The binder covered a mixed surface on its target, a YCII-related domain-containing protein: a proline-bearing loop and the helix that followed it, where nonpolar side chains lay beside a group of arginines.

Target sequence: MKYLLLGYTSAAAWDAATAEKPSPEALAAFAVYRRFERELLDTGELLSTEGLGHPAVSTTVHRTPDGTTATDGPFAELKEVLASFAVIDVVDRERAVEIASRIVEVLGEPIEIRPVMGEDFTA

Starting binder, 88 residues: SEKAAAVAAAKQELEVLMDELIDIGEEAMLANKNDPELFRELAKEFGEKLNRYEEILEKHKIQNYYYLFPENSLKQFYLWILEQLKKQ

In silico complex, binder last:
């Protein structure tokens, strides 16, 4: 069963993430995450994962009465913004929650689990 | 296609460098306070590999959005290394 893990952060935290402060904990937390990521790749449960660009580099395309338009920036300016995603393929929803919970425990930022529609609807 | 292949190869090298930087960084944390000479050697190696990591990102314009979280964690850790070296 396929799920999207959607990683969110606050817009304020993202804008501050370029702050250069000393942090030995930053490597330790990331090292734990990376080991877990590798385990999931080895089991075949993690199919792909990517970090996303800041919402300011987005382009929004939508329909108007006269056709389609493209505007710079995100669809909506929100305080919580999508920062990363992963595609997982797991036995059930409980396994998806377990994986997301371990990532949240290590990295501290929330994850939304969104089911990918089954074979009956898409490939 | 040639550009896409070069970017794919660069991403593979970045994955190797990331694993090496994590290993060196963890070893440096263990050596800190217990083995100042080893810590200084590991700090130098970490800095050199981080510089190489950042050079690859800039050359291929990868750093724009693929490795934001890992790069930031590596930079914050390196700042911690520099802080510890000042205390020696």
């Amino acid at each position: 069963m396929k799920y999207l893990l959607l990683g969110y952060t606050s817009a304020a935290a993202w804008d501050a993430a370029t702050a250069e402060k000393p942090s030995p904990e930053a490597l330790a937390a990331f090292a734990v995450y990376r080991r877990f990521e590798r385990e999931l790749l080895d089991t075949g449960e993690l199919l792909s994962t990517e970090g996303l660009g800041h919402p300011a580099v987005s382009t929004t395309v939508h329909r108007t009465p006269d056709g389609t338009t493209a505007t710079d920036g995100p669809f909506a300016e929100l305080k919580e913004v999508l920062a990363s995603f992963a595609v997982i393929d797991v036995v059930d929803r409980e396994r998806a929650v377990e994986i997301a919970s371990r990532i949240v425990e290590v990295l501290g930022e929330p994850i939304e689990i969104r089911p990918v529609m089954g074979e009956d609807f898409t490939a | 296609s040639e550009k896409a292949a070069a970017v794919a190869a660069a991403k593979q090298e970045l994955e190797v460098l990331m694993d090496e930087l994590i290993d060196i960084g963890e070893e440096a944390m263990l050596a800190n306070k217990n083995d100042p000479e080893l810590f200084r050697e590991l700090a130098k190696e970490f800095g050199e590999k981080l510089n190489r990591y950042e050079e690859i990102l800039e050359k291929h314009k990868i750093q724009n959005y693929y490795y934001l979280f890992p790069e930031n964690s590596l930079k914050q850790f390196y700042l911690w290394i520099l802080e510890q070296l000042k205390k020696q």

From the binder's first helix, Met18 and Ile22 rested on target Phe30 and Arg34, while Glu15, Asp19 and Glu26 formed salt bridges with the arginines. Its third helix lay against target Trp14 and the stretch from Glu20 to Phe30. Every structure and binding outcome described here was computed rather than measured. Each mutant was made from, and compared with, the best design so far, called the incumbent.

## Mutant 1

After Phe77→Met and Leu79→Phe, the predicted affinity for the target was lower. In the binder's third helix, Met77 still met target Pro24 and Leu27. Phe79, however, only grazed target Pro22, whereas leucine had packed against both Glu20 and Pro22. Looser contact with the loop may have contributed, though neither mutation was tested alone.

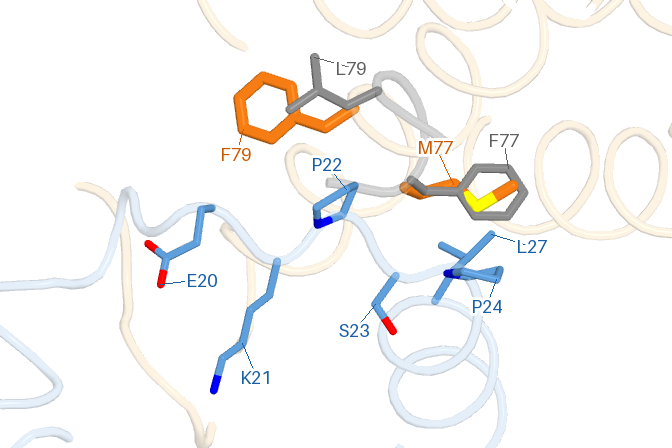
Phe77→Met and Leu79→Phe near target Glu20, Pro22, Pro24 and Leu27, with old side chains gray, new ones orange and target residues blue. The close-ups each come from a single predicted structure, whose polar contacts are dashed; the text follows the consensus of the predictions, so the two can differ.

## Mutant 2

Introduced into the binder, Met18→Ile and Glu83→Phe severely compromised the predicted affinity. Met18 had lain against target Phe30 and Arg34, and Glu83, in the third helix, against target Pro22. The mutant could not be placed reliably. A shorter, branched isoleucine may have lacked methionine's reach.

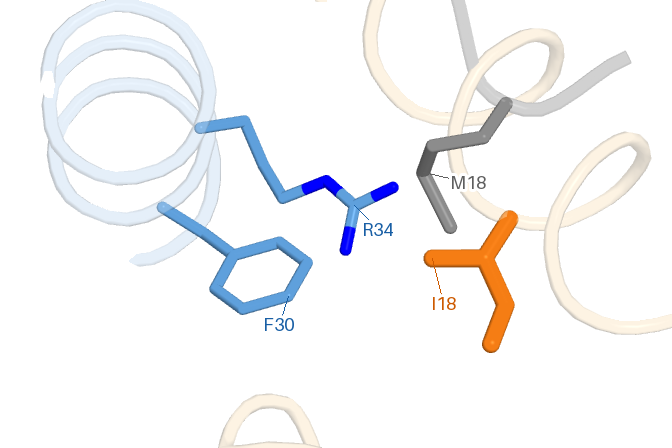
Met18→Ile beside target Phe30 and Arg34.

## Mutant 3

For Gly25→Lys and Tyr66→Phe, the computed call was far worse. Gly25, in the first helix, had only brushed target Leu27, and Tyr66, in the third, had held no steady contact. No dependable pose emerged, and these sparse contacts did not explain the loss.

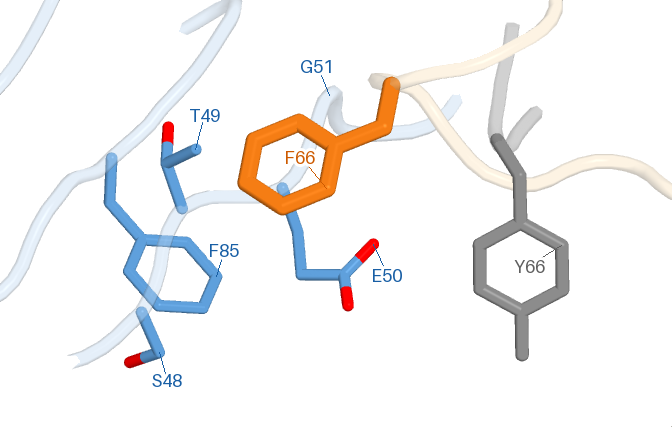
Tyr66→Phe, laid onto the earlier design's pose, near target Thr49, Glu50 and Phe85.

## Mutant 4

After Gln76→Ser and Trp80→Phe, both in the third helix, the modelled affinity was lower. Ser76 kept the main-chain hydrogen bond with target Ser23 and added bonds to the backbone of target Lys21 and Ser23. Phe80, like tryptophan, rested on target Pro22 and Pro24. Prolines stack well on aromatic faces, so the smaller ring may have cost more than the new bonds supplied.

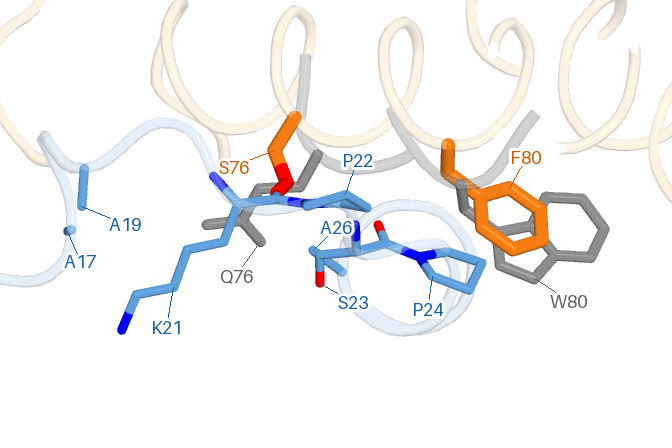
Gln76→Ser and Trp80→Phe with target Lys21, Pro22, Ser23 and Pro24.

## Mutant 5

Together, Met29→Val and Gln76→Phe compromised the expected affinity. Position 29, in the first helix, skimmed target Pro24 with either side chain. Phe76 settled against target Thr18 and Ala19 but lost the main-chain bond with Ser23, suggesting that nonpolar contact was a poor exchange for that link.

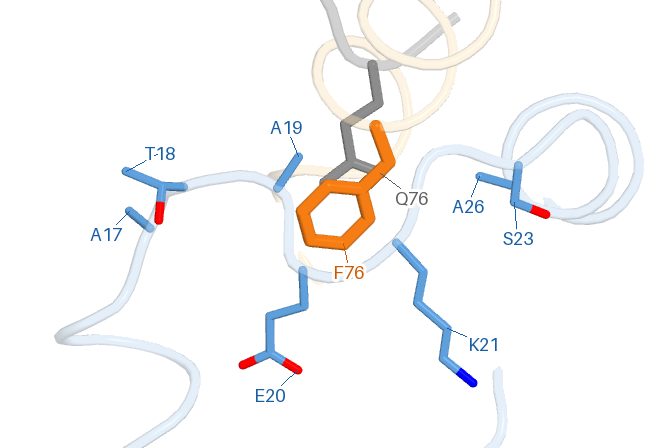
Gln76→Phe near target Thr18, Ala19 and Ser23.

## Mutant 6

For Ile22→Gln, Tyr66→Ala and Phe77→Leu, the prediction was far weaker binding. Ile22 had fitted against target Phe30, Ala31 and Arg34, and Phe77 against target Pro24 and Leu27, while Tyr66 had lacked a steady partner. The mutant's placement was uncertain. A polar amide on a largely nonpolar patch was one plausible cause, and the lost ring at 77 another.

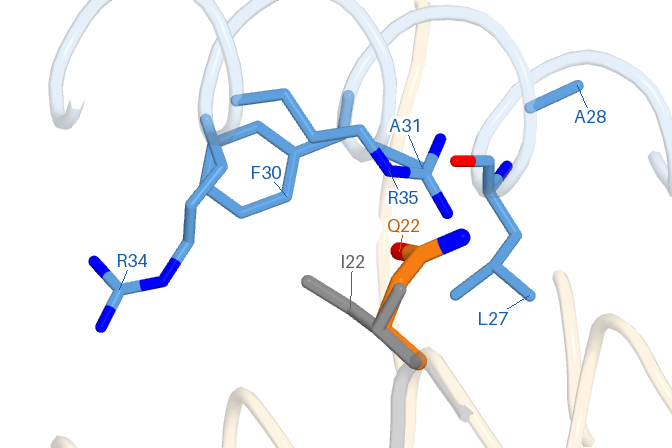
Ile22→Gln, laid onto the earlier design's pose, with target Phe30, Ala31 and Arg34.

## Mutant 7

After Glu26→Gly and Glu83→Asn, the computed affinity was much lower. Glu26 had formed a salt bridge with target Arg35, and Glu83 had leaned on target Pro22. There was no trustworthy complex to inspect, but glycine could not supply that charge and may also have loosened the first helix.

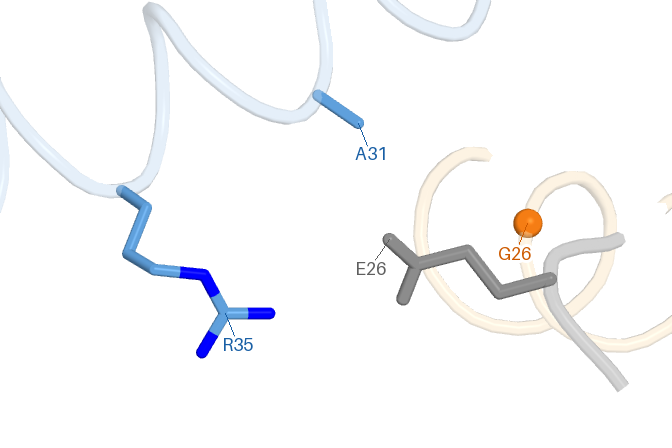
Glu26→Gly beside target Ala31 and Arg35.

## Mutant 8

Placed in the binder, Glu26→Trp, Leu74→Tyr and Phe77→Leu greatly reduced the predicted affinity. They removed the acidic partner of target Arg35 and reshaped two third-helix side chains at target Leu27, which Leu74 had grazed and Phe77 had pressed against. With no reliable pose, lost charge could not be separated from altered fit.

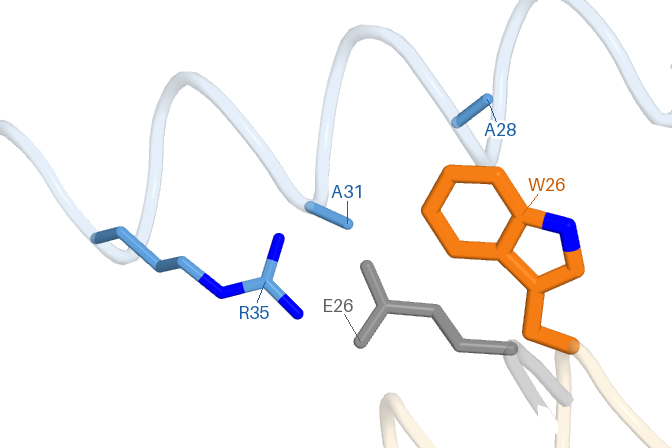
Glu26→Trp near target Ala28, Ala31 and Arg35.

## Mutant 9

For Asp19→Thr, Asn72→Asp and Leu79→Val, the computed call was worse. Neutral Thr19 offered a hydrogen bond to target Arg34 in place of salt bridges with Arg34 and Arg38. In the third helix, position 72 lost its faint touch on target Ala17, Val79 fell short of the loop, and Trp80 left target Pro22. Binder Glu26 gained contact with target Ala31, apparently too little compensation. The starting design remained the incumbent.

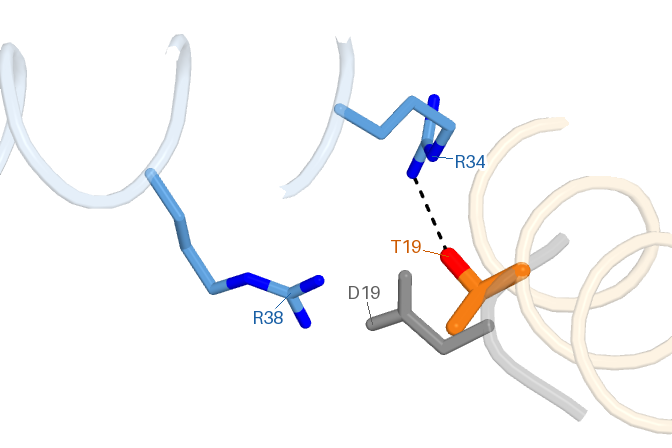
Asp19→Thr with target Arg34 and Arg38.

## Mutant 10

After Tyr66→Arg and Ser73→Val, the predicted affinity was higher, and this mutant became the incumbent. Where tyrosine had found no steady partner, Arg66 formed a salt bridge with target Glu37, despite the nearby like charge of target Arg34. Further along the third helix, Val73 extended serine's contact with target Ala26 to Leu27 and Phe30. The charge pair, the fuller nonpolar packing or both could have produced the gain.

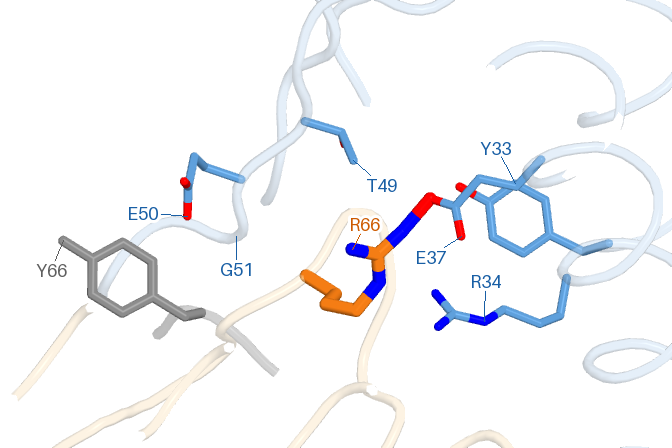
Tyr66→Arg near target Arg34 and Glu37, with the old binder laid onto the new pose.

## Mutant 11

Introduced into the new incumbent, Val73→Leu, Leu79→Asp and Trp80→Tyr badly compromised the modelled affinity. Leu73, although larger than valine, kept only target Phe30 and lost Ala26 and Leu27. Asp79 gave up target Pro22, and its charge probably suited a loop bearing target Glu20 poorly. Tyr80 retained both target prolines and binder Gln76 gained contact with Pro22, without offsetting the losses.

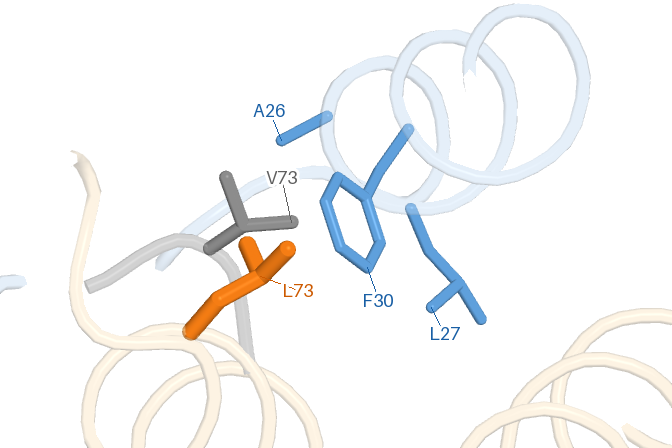
Val73→Leu with target Ala26, Leu27 and Phe30.

## Mutant 12

For Asn64→Val, Tyr67→Trp and Phe77→Glu, the prediction was little difference, and the incumbent stayed. Binder loop position 64 had no steady contact before or after. Tyr67 had touched target Tyr33 and Ser84. Trp67 also spread over target Leu5, Gly7, Phe85, Ala86 and Ile111, and hydrogen-bonded to Tyr33, Thr49 and Ser84. Binder Tyr65 and Gln76 picked up target Ala83 and Ala19, respectively, while Glu77 kept target Leu27 but lost Pro24. The added contacts may have been cancelled by placing a charge on nonpolar surface.

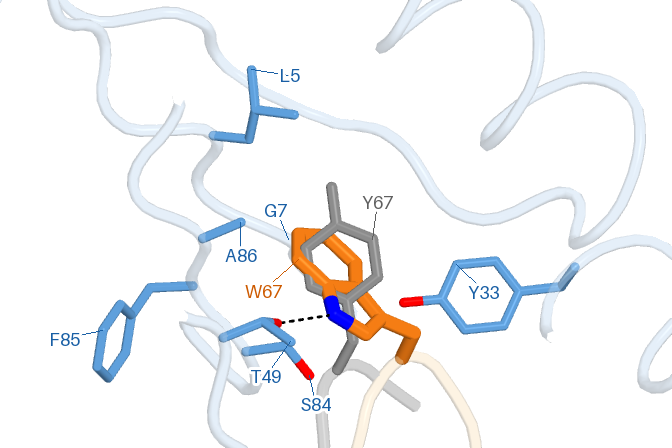
Tyr67→Trp among target Leu5, Tyr33, Thr49, Ser84 and Phe85.

## Mutant 13

After Asp19→Arg and Ile22→Ala, the expected affinity was much lower. The complex could not be modelled with confidence. Arginine probably faced repulsion where aspartate had paired with target Arg34 and Arg38, and alanine offered little bulk to cover target Phe30 and Ala31.

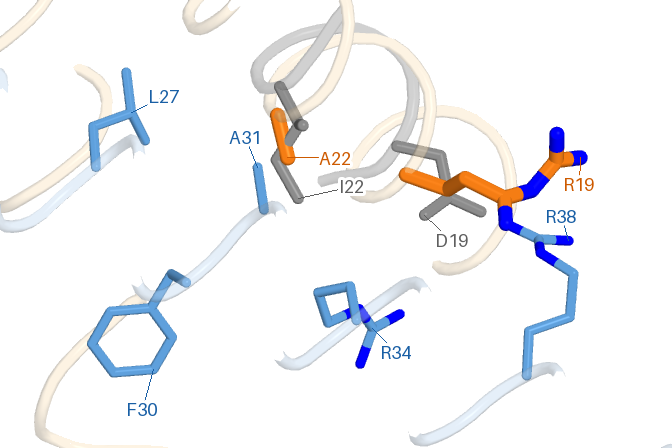
Asp19→Arg and Ile22→Ala near target Phe30, Ala31, Arg34 and Arg38.

## Mutant 14

Together, Arg66→Lys, Asn72→Met and Leu79→Tyr improved the predicted affinity, and all were carried forward. The pose shifted. Lys66 exchanged target Glu37 for a salt bridge with Glu50 and a hydrogen bond to the Thr49 backbone, while binder Asn64 gained hydrogen bonds to target Glu50 and Gly51. Met72 packed against target Ala17, which asparagine had only brushed, and Tyr79 reached target Glu20 as well as Pro22. This comparison alone could not apportion the credit.

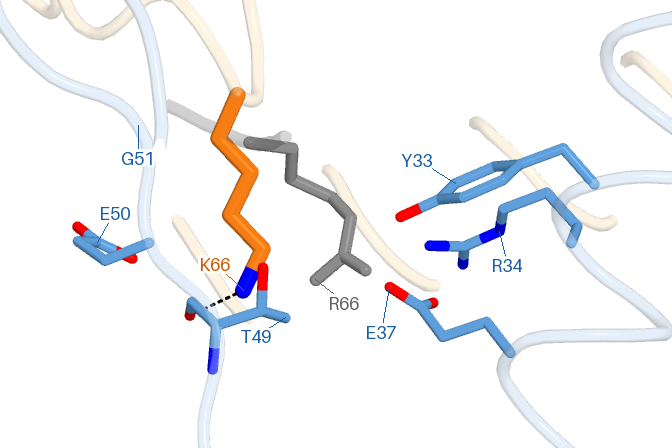
Arg66→Lys with target Arg34, Glu37, Thr49 and Glu50.

## Mutant 15

For Met18→Ile, Gly25→Tyr and Asn64→Tyr, the computed call was far worse. In a shifted pose, Ile18 kept target Arg34 but lost Phe30, and neither new tyrosine found a steady partner. The hydrogen bonds of Asn64 disappeared, and neighbouring Tyr65 lost its packing on target Thr9 and Trp14 and its main-chain bond with Leu52. New contacts from binder Glu15 and Gln76 apparently could not make up for losses in two separate regions.

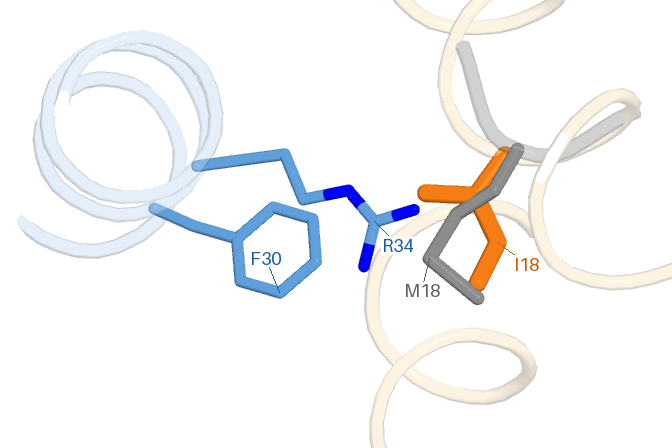
Met18→Ile beside target Phe30 and Arg34, with the old binder laid onto the new pose.

## Mutant 16

After Lys66→Arg and Tyr79→Leu, the modelled affinity was higher, giving a new incumbent. Arg66 returned from target Glu50 to Glu37, Leu79 lay along target Glu20, Lys21 and Pro22, and binder Glu15 added a backbone hydrogen bond with target Arg34. These reversions left Met72 as the only difference from mutant 10, so the successive gains pointed to a benefit from methionine, plausibly through packing near the target loop.

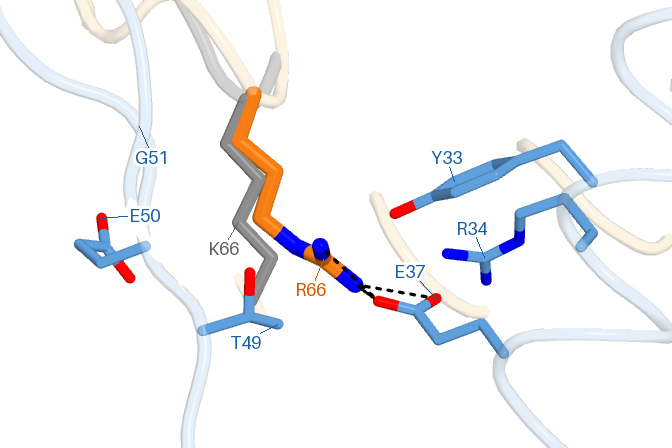
Lys66→Arg near target Arg34, Glu37 and Glu50.

## Mutant 17

Introduced into the binder, Asn64→Pro and Met72→Asn severely compromised the predicted affinity. Asn72 traded packing on target Thr18 for a hydrogen bond to the Ala17 backbone. Pro64, which cannot donate a hydrogen bond, lost target Glu50 and Gly51, and binder Tyr65 again parted from target Thr9 and Leu52. As in mutant 15, replacing Asn64 may have unseated its neighbour.

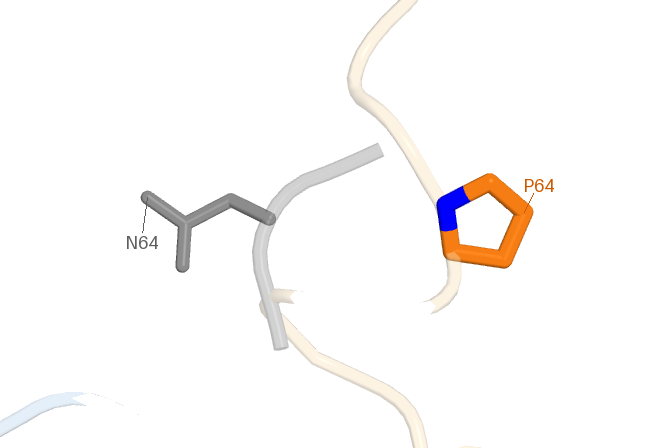
Asn64→Pro, with the old binder laid onto the new pose and no target residue close enough to draw.

## The preferred design

Mutant 16 was the best overall. It carried Tyr66→Arg, Asn72→Met and Ser73→Val, had a confidently modelled interface, and was predicted to bind far better than the start.

Final sequence: SEKAAAVAAAKQELEVLMDELIDIGEEAMLANKNDPELFRELAKEFGEKLNRYEEILEKHKIQNYRYLFPEMVLKQFYLWILEQLKKQ

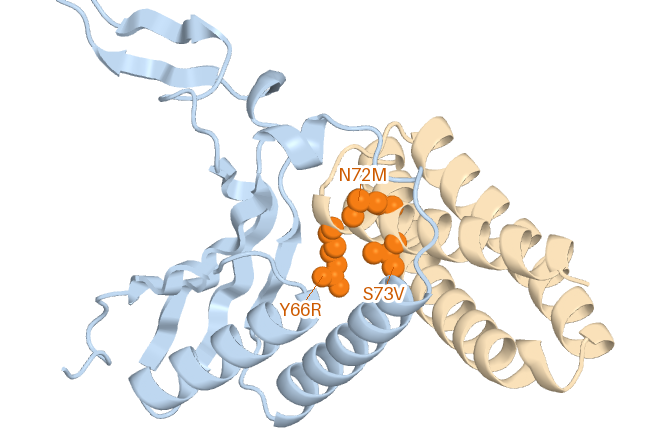
The whole final complex, with the target pale blue, the binder pale orange and side chains that differ from the start as orange spheres.

Because mutations came in groups, most preferences at single positions remained inferences. In the binder's first helix, the predictions favored nonpolar Met18 and Ile22 over target Phe30, flanked by acids at 15, 19 and 26 facing the target arginines. In the third helix, they favored arginine at 66 for target Glu37, methionine at 72 near target Thr18, and compact valine at 73 against target Ala26 and Phe30. Binder Phe77, Leu79 and Trp80 supplied nonpolar cover for the target prolines, while Asn64, Tyr65 and Gln76 hydrogen-bonded to the target backbone.

The predictions generally disfavored removing or reversing the acids at binder positions 19 and 26, shortening Met18, making position 22 small or polar, and putting valine or aspartate at 79. Replacing Gly25, Gln76, Trp80 or Glu83 also accompanied losses, as did replacing Asn64 once it had engaged the target. Extra bulk and extra contacts did not by themselves raise the predicted affinity: the favored side chains matched the local charge and shape while preserving the existing backbone bonds.